The target is an Nlp family transcriptional regulator from Rhodobacterales: MKVDLHNHEQLKCRLRQAGSSMAEIARALGIKQSSVTVVSQGYRRSHRVQSAIANQLGTTPQELFPDRYAAEEDSAANTT

The starting binder is a nanobody, numbered sequentially rather than by an antibody scheme: QLQLVESGGGLVQPGGSLRLSCAASGFTFEDHMMAWVRQPHGKGLEYIAQIWAYFDIAYYSDSVKGRFTISRDNAKNTLYLQMNSLKPEDTAMYYCAKSLGGRYRNFDYKGQGTQVTVSS

This is the structural model for those sequences.
């Protein structure tokens, strides 16, 4: 479990520029904003939340969070 | 190879309805956000609707909100656009697009399009 608060702040900025937010994602999914935040920060993993963030940024959850999908997508790419 | 094939366009009177379909192949359809964009003759592209991957959540431009409905059937790799209360200003070539996300109106692939003409 890798916490990355710098990446989290970058994701917030990217979402805002795309016309979205962690709060809007939480409302769309019917969950608490804190549940989205902890996944973005790396304290928890959730394919559902990671997919929702990726949707708003025009990418897949595998490309946005490669270290959380390395074994599932490519076993040789499970580093960094 | 990636393909998007639109269909269902045609000539319709003002106030009428049409349903567009887009058959997708060559990528994992259910993993990608999809969109409809349109281009009136001699004008630029307008990003009119998008639908999230994995969720039944959609965005619409103000020009179509309340009249158009985007939907998808992941089992059939098909994207739909239900168009109601059509107006002459909806006349355009309609394209299915593999969206790059958000409200940035970005996409990396679109089909050849299907013509919709709203005229009395």
């Amino acid at each position: 479990m890798k916490v990355d608060l710098h990446n989290h702040e970058q994701l917030k900025c990217r979402l805002r520029q795309a016309g979205s937010s962690m709060a809007e994602i939480a409302r769309a999914l019917g969950i608490k904003q804190s549940s989205v935040t902890v996944v973005s920060q790396g304290y928890r993993r959730s394919h559902r939340v990671q997919s929702a963030i990726a949707n708003q940024l025009g990418t897949t959850p595998q490309e946005l969070f490669p270290d959380r999908y390395a074994a599932e997508e490519d076993s040789a790419a499970n580093t960094t | 190879q990636l393909q998007l094939v639109e269909s269902g366009g045609g000539l319709v009177q003002p106030g009428g309805s049409l349903r567009l379909s887009c058959a997708a192949s060559g990528f994992t359809f259910e993993d990608h956000m999809m969109a409809w964009v349109r281009q009136p003759h001699g004008k630029g592209l307008e990003y009119i609707a998008q639908i999230w991957a994995y969720f039944d959540i959609a965005y619409y431009s103000d020009s179509v909100k309340g009249r158009f409905t985007i939907s998808r059937d992941n089992a059939k790799n098909t994207l739909y656009l239900q168009m109601n209360s059509l107006k002459p200003e909806d006349t355009a070539m309609y394209y299915c697009a593999k969206s790059l996300g958000g409200r940035y109106r970005n996409f990396d692939y679109k089909g050849q399009g299907t013509q919709v003409t709203v005229s009395s």

The site is mostly helical and spans two stretches of the target, Ala18 to Leu29 and His47 to Gly58. All structures and outcomes here are computed predictions, untested by experiment. Each round alters the parent sequence, meaning the best design so far. The starting nanobody has no reliable pose on the target, so its residues have no assignable contacts.

What does His32Val/Ile57Arg/Arg103Glu do, adding one positive charge and reversing another? Predicted affinity is lower. No dependable pose emerges to explain why, and the replacements are dropped.

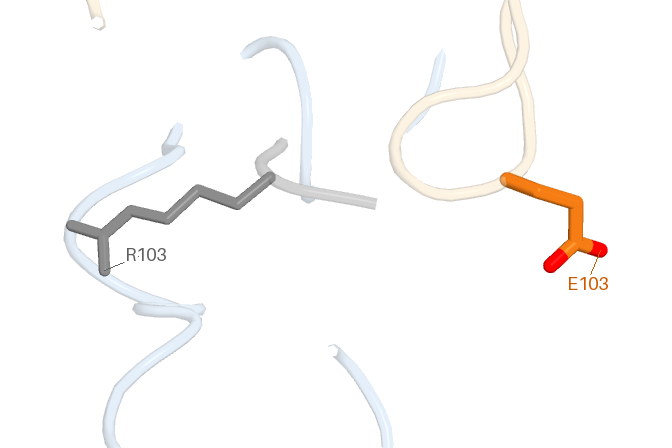
Arg103Glu, with the old binder laid onto the new pose, the old side chain gray and the new orange; target residues, blue in close-ups, are too distant to draw. Each close-up shows one of several predicted models, with close polar atoms joined by dashes; the text follows the consensus of the predictions, so the two can differ.

How does Trp52Tyr/Leu100Tyr fare, putting tyrosine at two hydrophobic positions? The calculation disfavors it, and the binder's placement remains uncertain.

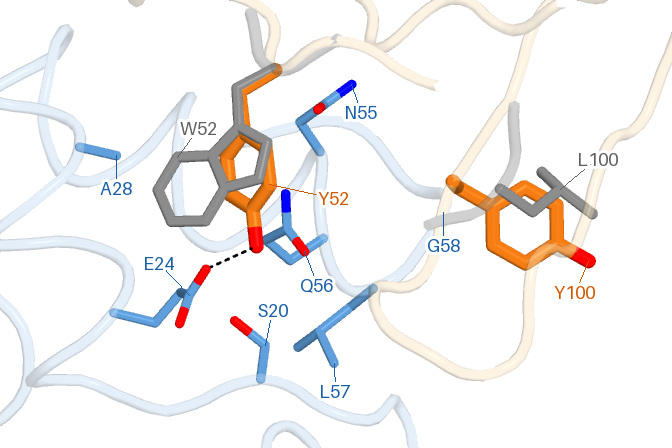
Trp52Tyr/Leu100Tyr, with the old binder laid onto the new pose, near target Glu24, Ala28, Asn55 and Gln56.

What happens when Gly101Asn gives a flexible glycine position a polar side chain? It is expected to hurt. Without a trustworthy pose the cause is unknown, and the starting design remains the parent sequence.

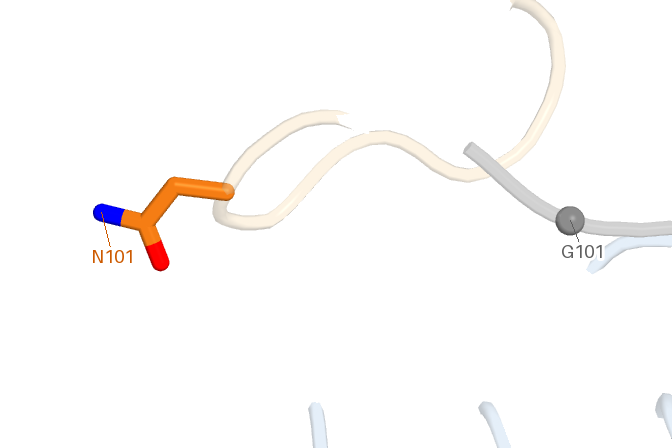
Gly101Asn, with the old binder laid onto the new pose and no target residue near enough to draw.

What follows from replacing two aromatic residues in Phe55Pro/Tyr59Met? Predicted affinity is far higher, and both replacements are kept. The binder now has a defined pose, with Pro55 against target Arg48 and Met59 against target Glu24, Ala28 and Gln56. Proline may shape its loop while flexible methionine adapts to the helical surface, though this round cannot divide the credit.

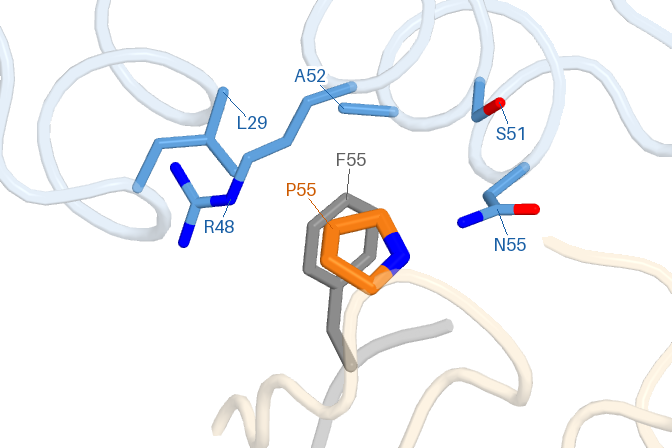
Phe55Pro among target Leu29, Arg48, Ser51, Ala52 and Asn55.

What about Tyr54Lys/Leu100Ile/Arg103Ile? In the parent sequence, Tyr54 lies against target His47, Arg48 and Ser51 and makes a backbone hydrogen bond to target Asn55. Leu100 grazes target Asn55, Leu57 and Gly58, while Arg103 has a backbone-to-backbone hydrogen bond with target Ala18 and a salt bridge with target Glu24. The set is strongly disfavored, and the pose becomes uncertain. Losing the tyrosine's broad ring is a plausible cause, but it is not isolated.

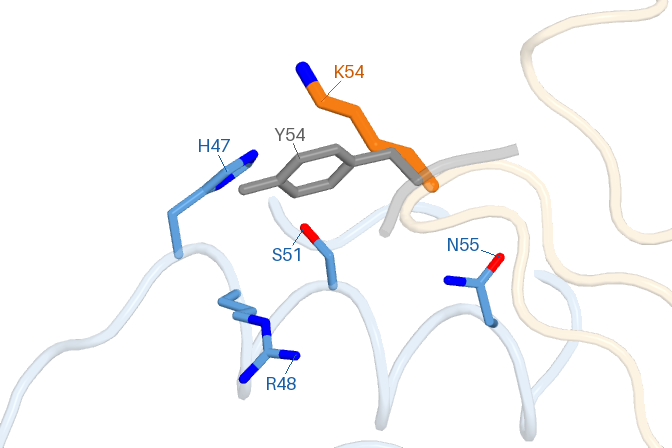
Tyr54Lys beside target His47, Arg48, Ser51 and Asn55.

How does Phe29Val/Arg103Pro/Arg105Leu compare, given that only Arg103 of the three has steady contacts, with target Ala18 and Glu24? It is expected to help, and all three replacements carry forward. Pro103 rests against target Gln56, binder Ile57 reaches target Leu29, and binder Gly102 gains a backbone-to-backbone hydrogen bond with target Asn55. Binder Trp52 loses its hydrogen bond to target Gln56. A reshaped loop may outweigh the lost salt bridge, though no single replacement can be credited.

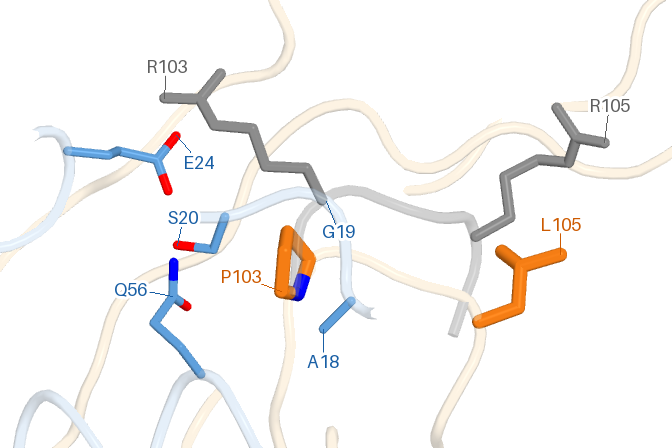
Arg103Pro/Arg105Leu with target Ala18, Gly19, Ser20, Glu24 and Gln56.

What does Pro55Phe/Ile57Leu/Met59Tyr do? Pro55 currently touches target Leu29 and Arg48, Ile57 touches target Ala28 and Leu29, and Met59 touches target Glu24, Ala28 and Gln56. Predicted affinity is far lower. No reliable pose remains, perhaps because the two restored rings fit this surface poorly.

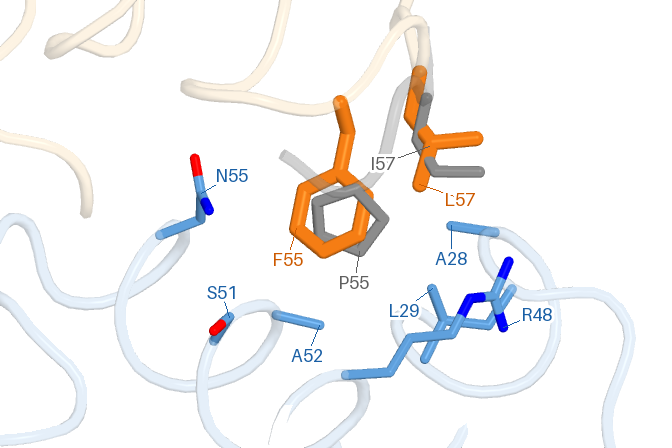
Pro55Phe/Ile57Leu near target Ala28, Leu29, Arg48 and Ala52.

What comes of Met33Tyr/Tyr54Gly/Met59Tyr? Met33 sits against target Asn55, Tyr54 covers the patch around target Arg48, and Met59 spans target Glu24, Ala28 and Gln56. The calculation heavily disfavors the combination and cannot place the binder with confidence. Removing one ring could leave a gap, and adding two could crowd the interface.

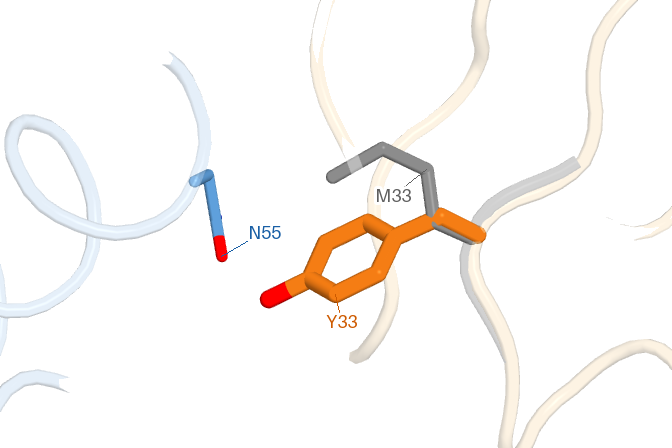
Met33Tyr beside target Asn55, with the variant laid onto the earlier pose.

Does Ile57Leu/Gly102Pro/Asn106Glu help or hurt? Ile57 meets target Ala28 and Leu29, Gly102 bonds to the backbone of target Asn55, and Asn106 brushes target Gly58. It is expected to hurt, so the parent sequence stands. Binder Leu57 keeps only target Leu29, Pro102 merely skims target Leu57 and Gly58, and Glu106 finds no steady partner, although binder Tyr104 gains a hydrogen bond to the backbone of target Gln17. The lost bond at 102 may matter, as proline restricts the backbone and has no amide hydrogen to donate.

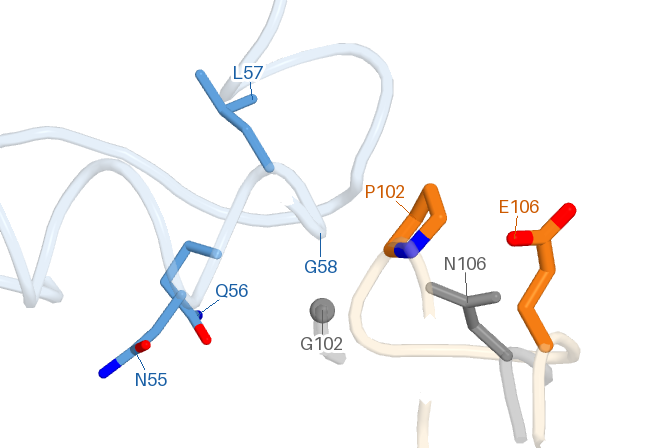
Gly102Pro/Asn106Glu with target Asn55, Gln56, Leu57 and Gly58.

What is the effect of Pro55Ser alone, where proline contacts target Leu29 and Arg48? Predicted affinity is much lower, and the pose is no longer well defined. Small size appears insufficient, since serine offers neither proline's nonpolar ring nor its backbone restraint.

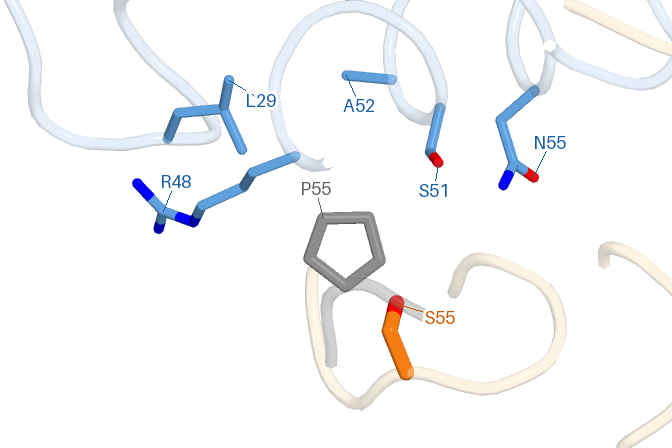
Pro55Ser among target Leu29, Arg48, Ser51, Ala52 and Asn55.

And Pro55Phe, which offers the same target residues a larger hydrophobic group? This too is strongly disfavored, leaving the placement unresolved. Taken with serine, it suggests that the position needs proline's compact, rigid shape more than hydrophobicity as such.

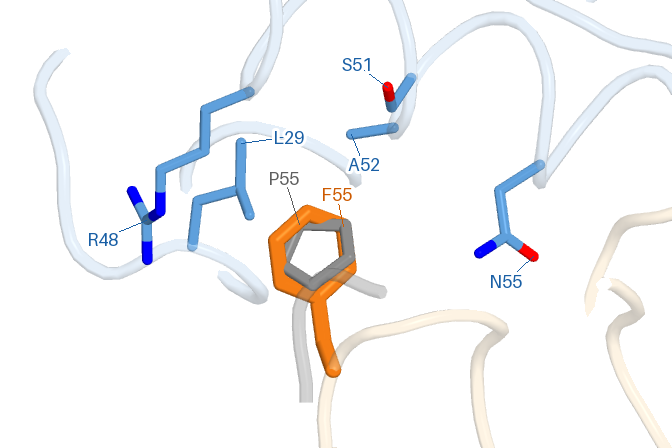
Pro55Phe among target Leu29, Arg48, Ser51, Ala52 and Asn55.

How does Trp52Pro/Ile57Thr/Gly101Ala turn out? Trp52 lies across target Ala52, Asn55 and Gln56, Ile57 meets target Ala28 and Leu29, and Gly101 lightly contacts target Asn55 and Gly58. The trio is expected to hurt badly and yields no credible pose. Loss of the large indole ring is a likely contributor, but the three effects cannot be separated here.

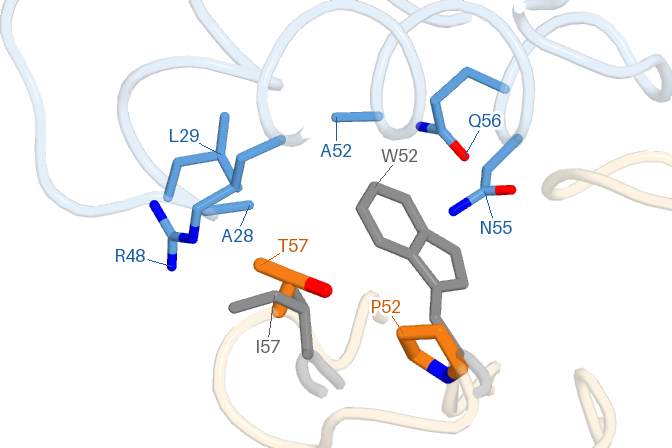
Trp52Pro/Ile57Thr, laid onto the earlier pose, near target Ala28, Leu29, Ala52, Asn55 and Gln56.

What does Met59Tyr do by itself, where methionine touches target Glu24, Ala28 and Gln56? The computed affinity is far lower. Tyrosine still reaches target Glu24 and Ala28 but not Gln56, and binder Gln50 also loses its hydrogen bond to that glutamine. A stiff ring probably cannot follow the surface as methionine does.

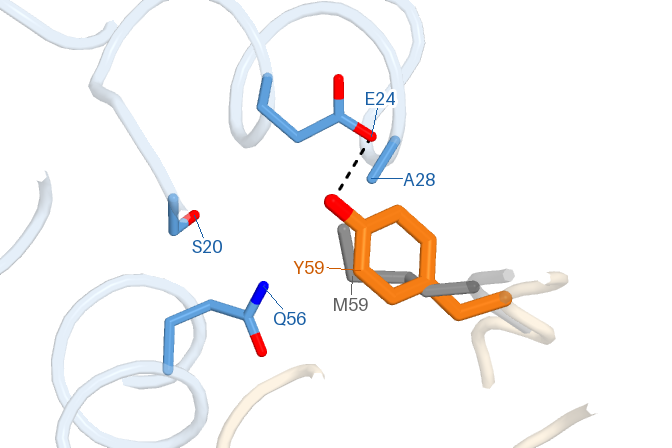
Met59Tyr with target Ser20, Glu24, Ala28 and Gln56.

What if Trp52Asn puts a small amide where the indole meets target Ala52, Asn55 and Gln56? The calculation disfavors it by a wide margin, and the binder has no settled position. Asparagine can form hydrogen bonds, so what is missing is probably tryptophan's reach and broad packing surface.

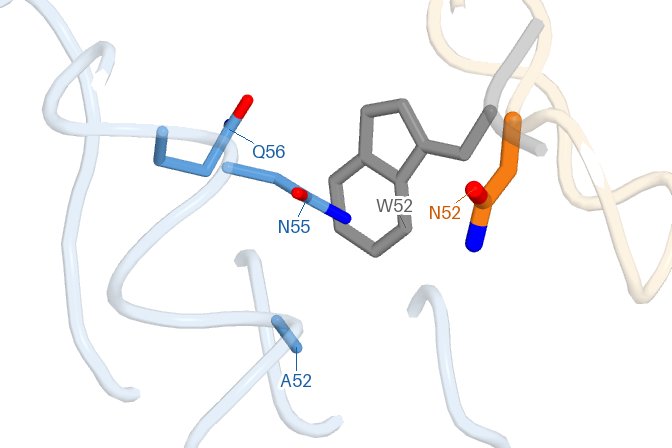
Trp52Asn, laid onto the earlier pose, beside target Ala52, Asn55 and Gln56.

Where does Tyr54Gly/Pro55Phe lead, altering neighbors that together touch target Leu29, His47, Arg48, Ser51 and Asn55? Predicted affinity is much lower, with no dependable pose. Pro55Phe alone already has a large effect, so the cost of the glycine cannot be read from this round.

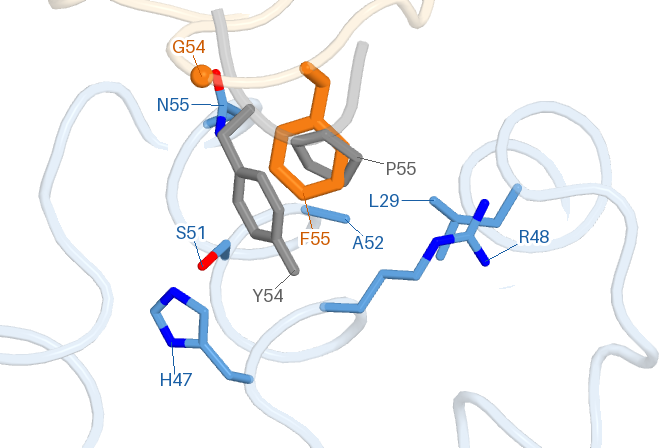
Tyr54Gly/Pro55Phe near target Leu29, His47, Arg48, Ser51 and Asn55.

What does Ile57Thr do on its own, where isoleucine touches target Ala28 and Leu29? It is favored by the calculation and is kept. Thr57 retains only target Ala28, while binder Trp52 now reaches target Leu29 and regains its hydrogen bond to target Gln56. The smaller, still branched side chain may give the tryptophan room to settle. This suggests that the result for Trp52Pro/Ile57Thr/Gly101Ala depends on the other replacements in that set.

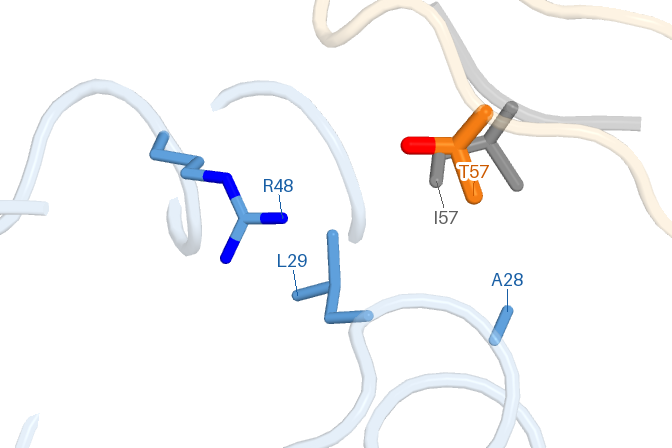
Ile57Thr with target Ala28, Leu29 and Arg48.

The best design overall carries Phe29Val/Phe55Pro/Ile57Thr/Tyr59Met/Arg103Pro/Arg105Leu, with a confidently modelled interface and far higher predicted affinity than the start. Its sequence is: QLQLVESGGGLVQPGGSLRLSCAASGFTVEDHMMAWVRQPHGKGLEYIAQIWAYPDTAMYSDSVKGRFTISRDNAKNTLYLQMNSLKPEDTAMYYCAKSLGGPYLNFDYKGQGTQVTVSS

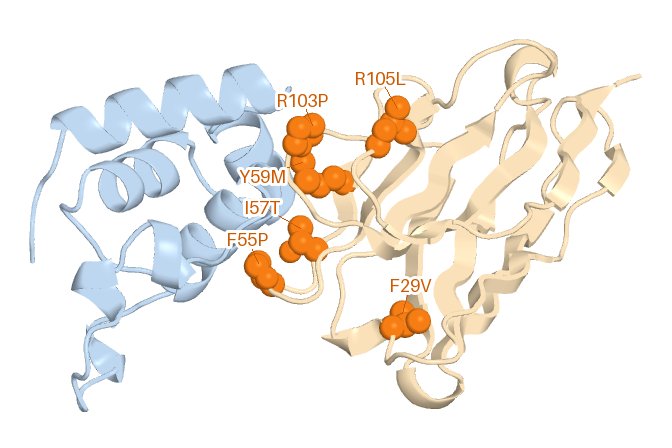
The whole final complex, with the target pale blue, the binder pale orange and side chains that differ from the start as orange spheres.

Against this target, the predictions favor close packing on the helices, supported by hydrogen bonds. Single replacements give the clearest guidance. Binder position 52 suits a broad tryptophan across target Leu29, Ala52, Asn55 and Gln56, and position 55 a compact proline against target Leu29, Arg48 and Ala52. Position 57 suits a modest threonine beside target Ala28, and position 59 a flexible methionine over target Glu24, Ala28 and Gln56.

Other modelled contacts look worth preserving, though none is tested alone in this pose. Binder Tyr54 covers target His47, Arg48 and Ser51, and binder Pro103 now rests on target Ala18. Target Asn55 touches binder Met33 and shares backbone hydrogen bonds with binder Tyr54 and Gly102. Target Gln56 forms hydrogen bonds with binder Gln50, Trp52 and Tyr104, the last of which also bonds to target Glu24.

In the binder, the predictions argue against shrinking Trp52, putting serine or phenylalanine at 55, or placing tyrosine at 59. More tentatively, they discourage removing the ring at 54 or introducing proline at 102.